Designing a nanobody against a DUF2281 domain-containing protein

The target is a bacterial DUF2281 domain-containing protein.

Target sequence: MLPTFNADKNLETALLKLLERYSLEDIVETLYGYTDLQAELAKILQQDQAAANWDRQADALNIACEMLHEIYDDELDYLID

Starting nanobody, numbered sequentially along the chain: ELQLVESGGGLVQAGGSLTVSCAASGDIFNLLIMGWSRQAPGKERELVAEITRRGSTRYADTVKGRFTISRDNAKNTLYLQMNSLKPEDTAMYYCAARLPGGRRPENYHWGQGTQVTVSG

All structures and effects described here come from computation, and none has been measured by experiment.

1. The Thr52Asn candidate is predicted to bind the target better than the starting design. In CDR2, both the old and new side chains rest against target Tyr32 and hydrogen-bond to target Asn62. The gains lie elsewhere: binder Ser56 also bonds to Asn62, and binder Leu31 and Leu47 reach target Glu40 and Leu79, respectively. Asparagine may therefore help the surrounding surface settle into place. This candidate becomes the template, the design on which further swaps are made.

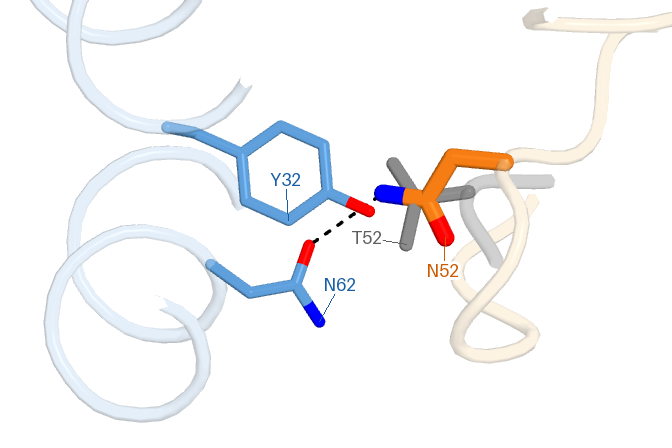
Thr52Asn beside target Tyr32 and Asn62, with the old side chain in gray, the new one in orange and target residues in blue. The close-ups each come from a single predicted structure, whose polar contacts are dashed; only those that persist from model to model count as bonds in the text.

2. The candidate with Arg53Lys and Ser56Lys is set against the template, and its predicted binding is far inferior. In the template's CDR2, Arg53 forms salt bridges with target Asp36 and Glu40, while Ser56 hydrogen-bonds to target Asn62 and Glu66. Lysines might seem suited to such acidic surroundings, yet the candidate cannot be placed reliably on the target. A long side chain may not fit where serine sits, although the two swaps cannot be judged separately.

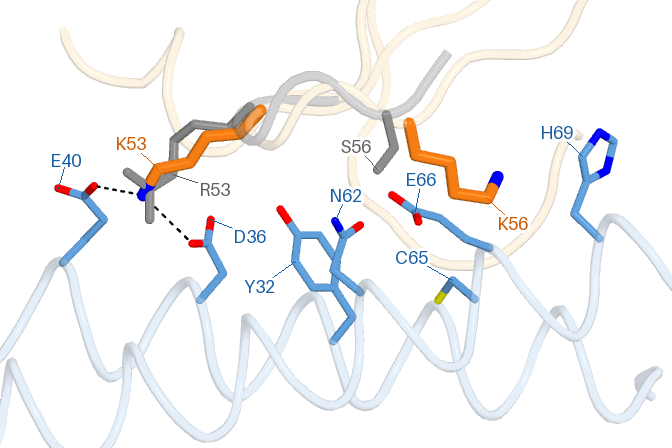
Arg53Lys and Ser56Lys, shown with target residues including Asp36, Glu40, Asn62 and Glu66.

3. Relative to the template, Tyr59Val with Gly101Tyr greatly weakens the modelled association. In CDR2, Tyr59 only grazes the target, and valine makes no lasting contact. In CDR3, Gly101 hydrogen-bonds through its backbone to target Glu29, whereas tyrosine lies against target Gly33 instead. Binder Pro100 loses its contacts with target Glu29 and Tyr32, and binder Lys64 its salt bridge to target Asp74. The ring may displace a closely fitted loop, though the valine could also contribute.

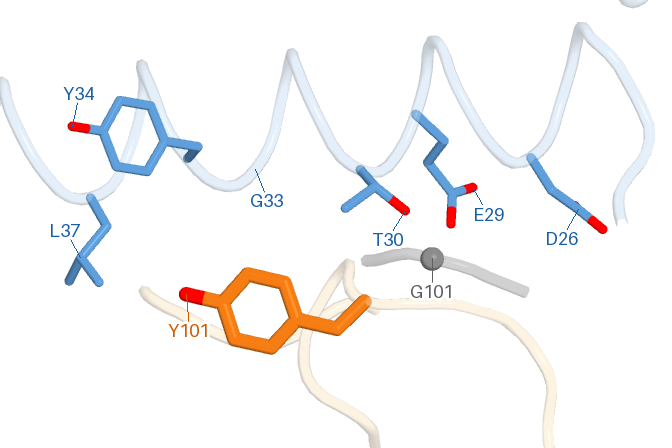
Gly101Tyr, shown with target residues including Glu29, Thr30, Gly33 and Tyr34.

4. Given Ile33Lys, binding is expected to be greatly diminished. Ile33, in CDR1, lies against target Glu29, and with lysine there no dependable arrangement of the complex emerges. An opposite charge nearby does not guarantee a salt bridge. The site probably favors a compact nonpolar side chain, perhaps because Glu29 already has polar partners in the binder's CDR3.

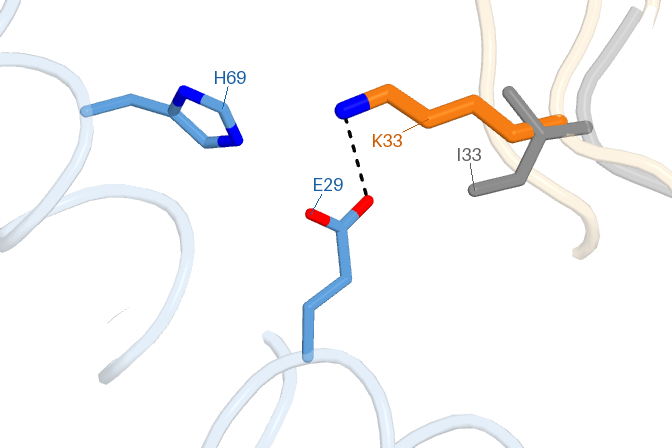
Ile33Lys, shown with target Glu29 and His69.

5. Of the template and the candidate with Glu50Val and Asn52Glu, both in CDR2, the better predicted binder is the template. Val50 meets target Leu76, Tyr78 and Leu79, where glutamate only skimmed Leu76. Glu52 gives up target Tyr32 and Asn62, hydrogen-bonds to target His69 and Tyr78, and sits near the like charge of target Glu66. The nanobody shifts, gaining some contacts but losing those of its Leu31 with target Leu37 and Glu40. Repulsion and displacement may together outweigh the added nonpolar contact.

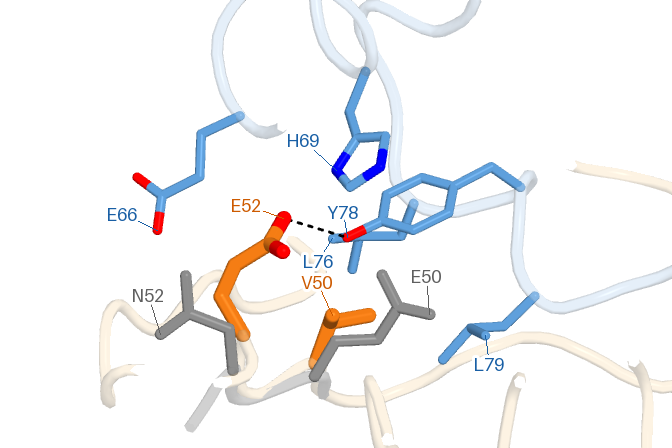
Glu50Val and Asn52Glu near target Glu66, His69, Leu76, Tyr78 and Leu79, with the old binder laid onto the new pose.

6. Binding after Tyr59Phe and Arg98His is, by prediction, sharply reduced, and the model finds no convincing placement for the nanobody. The first swap removes a hydroxyl group from a CDR2 residue at the fringe of the interface. The second removes a CDR3 arginine that forms a salt bridge with target Glu29. Histidine is shorter and mostly uncharged at neutral pH, which makes it the likelier cause, though it is not tested alone.

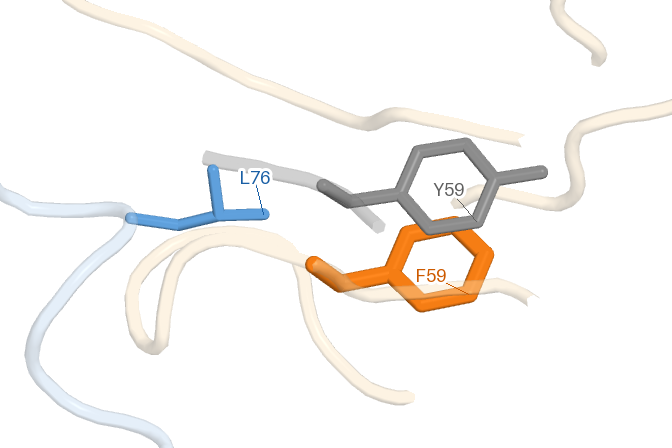
Tyr59Phe, shown with target Leu76.

7. The candidate with Asn30Leu and Arg103Lys is predicted to be about as good a binder as the template. Position 30, in CDR1, hardly meets the target with either side chain. In CDR3, Lys103 forms a salt bridge with target Glu25, which arginine only brushed, but binder Leu31 loses contact with target Glu40. The gain and loss may offset each other, and neither swap is kept.

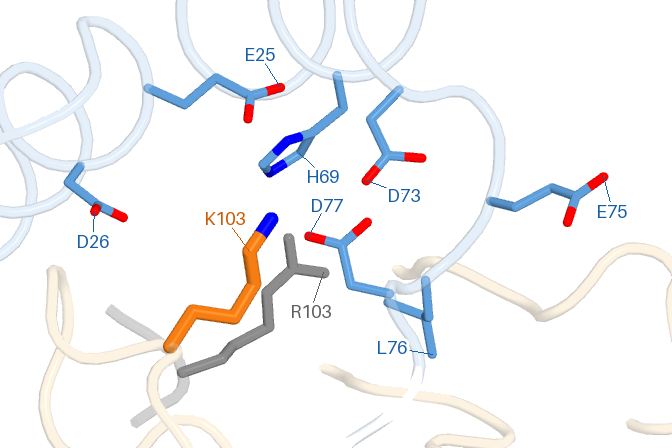
Arg103Lys, shown with target residues including Glu25, Asp26 and Leu76.

8. When the Pro105Ser candidate is set against the template, its computed binding is inferior. Pro105, in CDR3, nestles against Leu79 and Asp81 in the target's C-terminal tail, while serine makes only glancing contact with them. Binder Leu31 also parts from target Glu40. In this template, the proline ring appears to supply useful contact surface and may steady the loop.

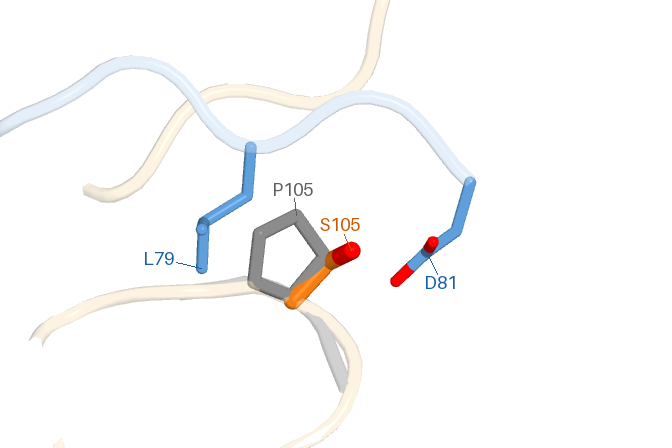
Pro105Ser, shown with target Leu79 and Asp81.

9. Relative to the template, Ile28Leu leaves the predicted association essentially unaltered. Neither side chain at this CDR1 position makes sustained contact with the target, so exchanging one isomer for the other plausibly matters little. The salt bridge between binder Lys64 and target Asp74 disappears without evident cost, suggesting that it contributes little. The template stays as it is.

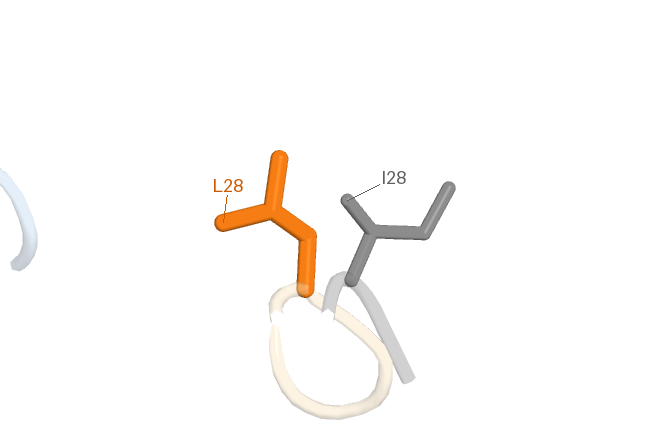
Ile28Leu, with no target residue close enough to be drawn.

10. Given Arg58Tyr and Tyr59Gln, both in CDR2, the model expects much poorer binding. Arg58 lies along target His69 and Leu76, whereas tyrosine meets target Asp73 instead. Position 59 remains marginal. Binder Lys64 gains a salt bridge to Asp73, but binder Leu47 loses target Leu76, and binder Leu31 loses target Glu40. A long, flexible, positive side chain at position 58 probably suits this acidic region better than a ring does, although the paired swaps leave the cause uncertain.

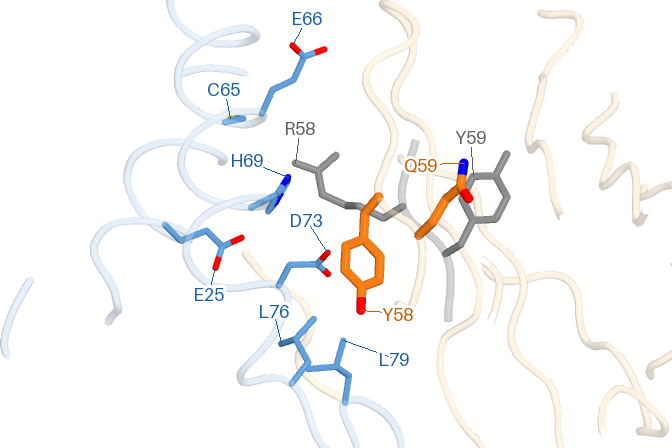
Arg58Tyr and Tyr59Gln, shown with target residues including Glu25, His69, Asp73 and Leu76.

11. Of the template and the candidate with Arg53Gly and Leu99Arg, the better predicted binder is the candidate. Glycine gives up the salt bridges from CDR2 to target Asp36 and Glu40, but also removes a positive charge near target Lys43. Binder Leu31 now reaches Asp36, while binder Arg54 loses contact with target Asn62. Position 99, in CDR3, has no stable partner before or after, though arginine could add a general attraction to this acidic target. The contacts do not clearly explain the gain, and both swaps enter the template together.

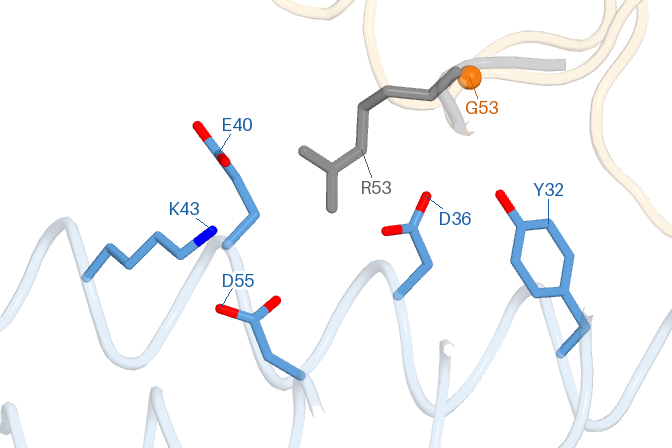
Arg53Gly, shown with target Tyr32, Asp36, Glu40, Lys43 and Asp55.

12. Binding after Leu31Lys is tentatively predicted to be reduced. Leu31, in CDR1, fits against target Asp36, Leu37 and Glu40. Lysine forms salt bridges with the acidic residues but loses Leu37. CDR3 changes too: Arg103 trades target Leu76 for salt bridges with target Glu25 and Asp26, and Gly102 loses its backbone hydrogen bond to target Glu29. Exposed charges compete with water, so the new ion pairs may not repay the loss of close fit.

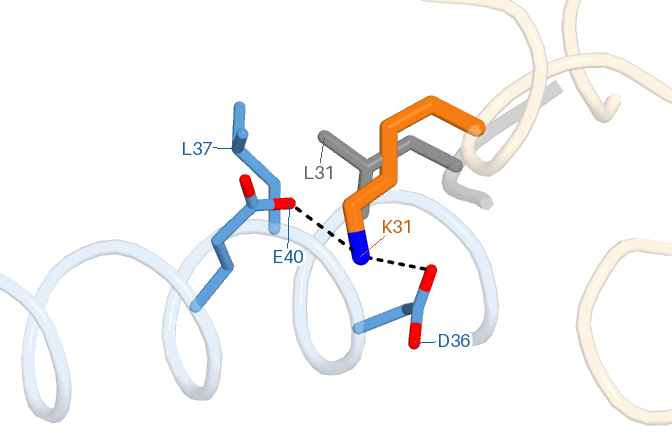
Leu31Lys, shown with target Asp36, Leu37 and Glu40.

13. The Arg54Glu candidate is predicted to be a far worse binder than the template. Arg54, in CDR2, leans on target Tyr32 and forms salt bridges with target Asp36, Asp55 and Asp59. With glutamate, the model cannot settle on a bound structure. Reversing the charge most likely turns attraction to this cluster of aspartates into repulsion.

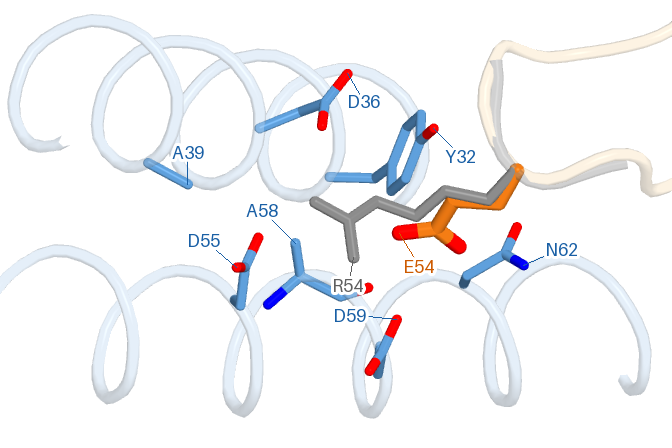
Arg54Glu near target Tyr32, Asp36, Asp55 and Asp59, with the candidate laid onto the earlier design's pose.

14. The candidate with Gly55Gln and Pro105Ser is set against the template, and its modelled binding is superior. Position 55, in CDR2, makes no persistent contact in either form. Pro105 in this template touches target Ile80, whereas serine rests against target Leu79, pairs its backbone with that of Ile80 and hydrogen-bonds to target Asp81. Binder Arg54 also regains target Asn62. Pro105Ser alone is unfavorable in candidate 8, so its effect may depend on Gln55 or on the swaps at positions 53 and 99. Both new swaps are carried forward.

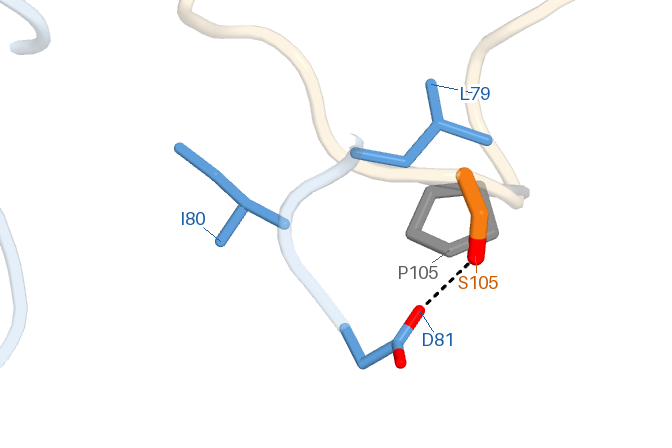
Pro105Ser, shown with target Leu79, Ile80 and Asp81.

15. Relative to the template, Gly101His with Ser105Asn greatly weakens the predicted association. Both CDR3 positions make backbone hydrogen bonds in the template, Gly101 to target Glu29 and Ser105 to target Ile80. The candidate yields no trustworthy complex from which to read new contacts. Larger side chains may prevent the close approach these bonds require, and either swap could be responsible.

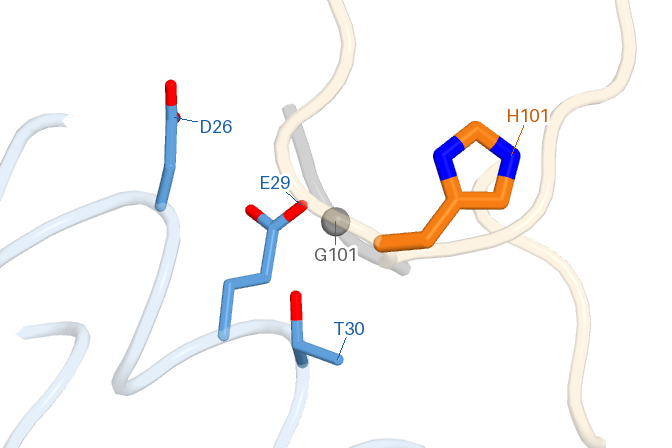
Gly101His near target Asp26, Glu29 and Thr30, with the candidate laid onto the earlier design's pose.

16. Given Leu31Ile and Gly101Phe, binding is expected to fall far below that of the template. In CDR1, isoleucine keeps only a faint contact with target Glu40, losing target Asp36 and Leu37. Phe101 lies across target Thr30, Gly33 and Tyr34, but the nanobody moves. The backbone bonds from its residues 101 and 102 to target Glu29 vanish, as does the salt bridge from its Arg58 to target Glu25. Bulk at position 101 again looks disruptive, although a second swap accompanies it each time.

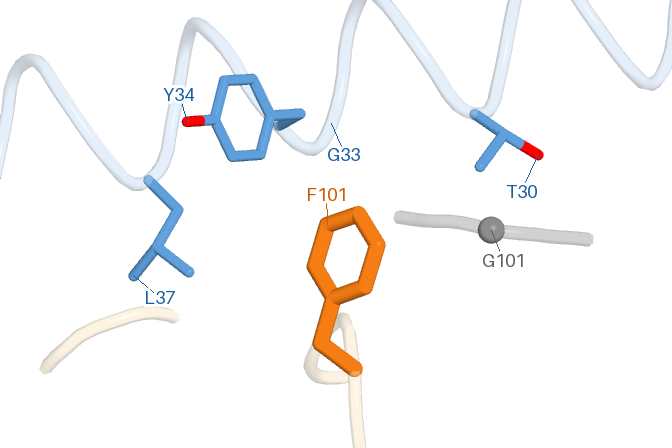
Gly101Phe near target Thr30, Gly33, Tyr34 and Leu37, with the old binder laid onto the new pose.

The best design overall is candidate 14, which carries Thr52Asn, Arg53Gly, Gly55Gln, Leu99Arg and Pro105Ser. It is predicted to bind far better than the starting nanobody, and its interface is modelled with confidence.

Final sequence: ELQLVESGGGLVQAGGSLTVSCAASGDIFNLLIMGWSRQAPGKERELVAEINGRQSTRYADTVKGRFTISRDNAKNTLYLQMNSLKPEDTAMYYCAARRPGGRRSENYHWGQGTQVTVSG

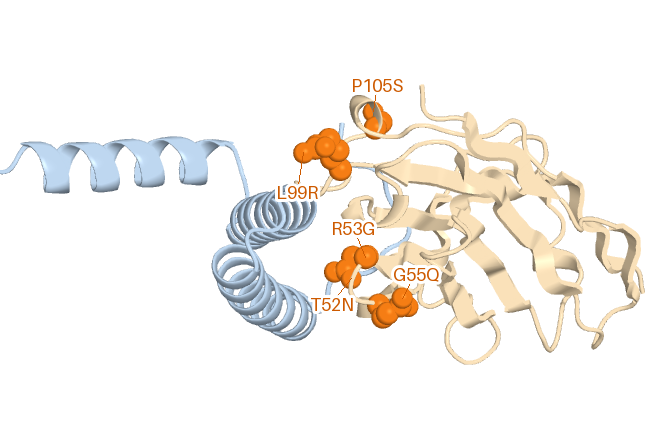
The whole final complex, with the target in pale blue, the binder in pale orange and the side chains that differ from the start as orange spheres.

Against this acidic target, the predictions favor positive charge at particular sites. Binder Arg54 faces target Asp36, Asp55 and Asp59, binder Arg98 pairs with target Glu29, and binder Arg58 reaches target Glu25, His69 and Leu76. They also favor small, neutral, polar side chains at binder positions 52 and 56 for hydrogen bonding around target Asn62, and a compact Pro100, Gly101 and Gly102 segment that brings the CDR3 backbone up to target Glu29.

Nonpolar side chains complete the modelled fit. Binder Leu31 and Ile33 lie against the target's helical surface, while binder Leu47, Tyr108 and Trp110 gather around Leu79 in its tail. Serine at binder position 105 can hydrogen-bond to that tail, but is favored only alongside other swaps.

The predictions argue against a negative charge at binder position 54 and against lysine at 31 or 33, despite the acidic residues nearby. Less directly, because those swaps come in pairs, they disfavor a bulky ring at 101, glutamate at 52, and the loss of arginine at 58 or 98. Additional salt bridges are not in themselves a sign of better predicted binding, especially when they cost nonpolar contact or backbone hydrogen bonds.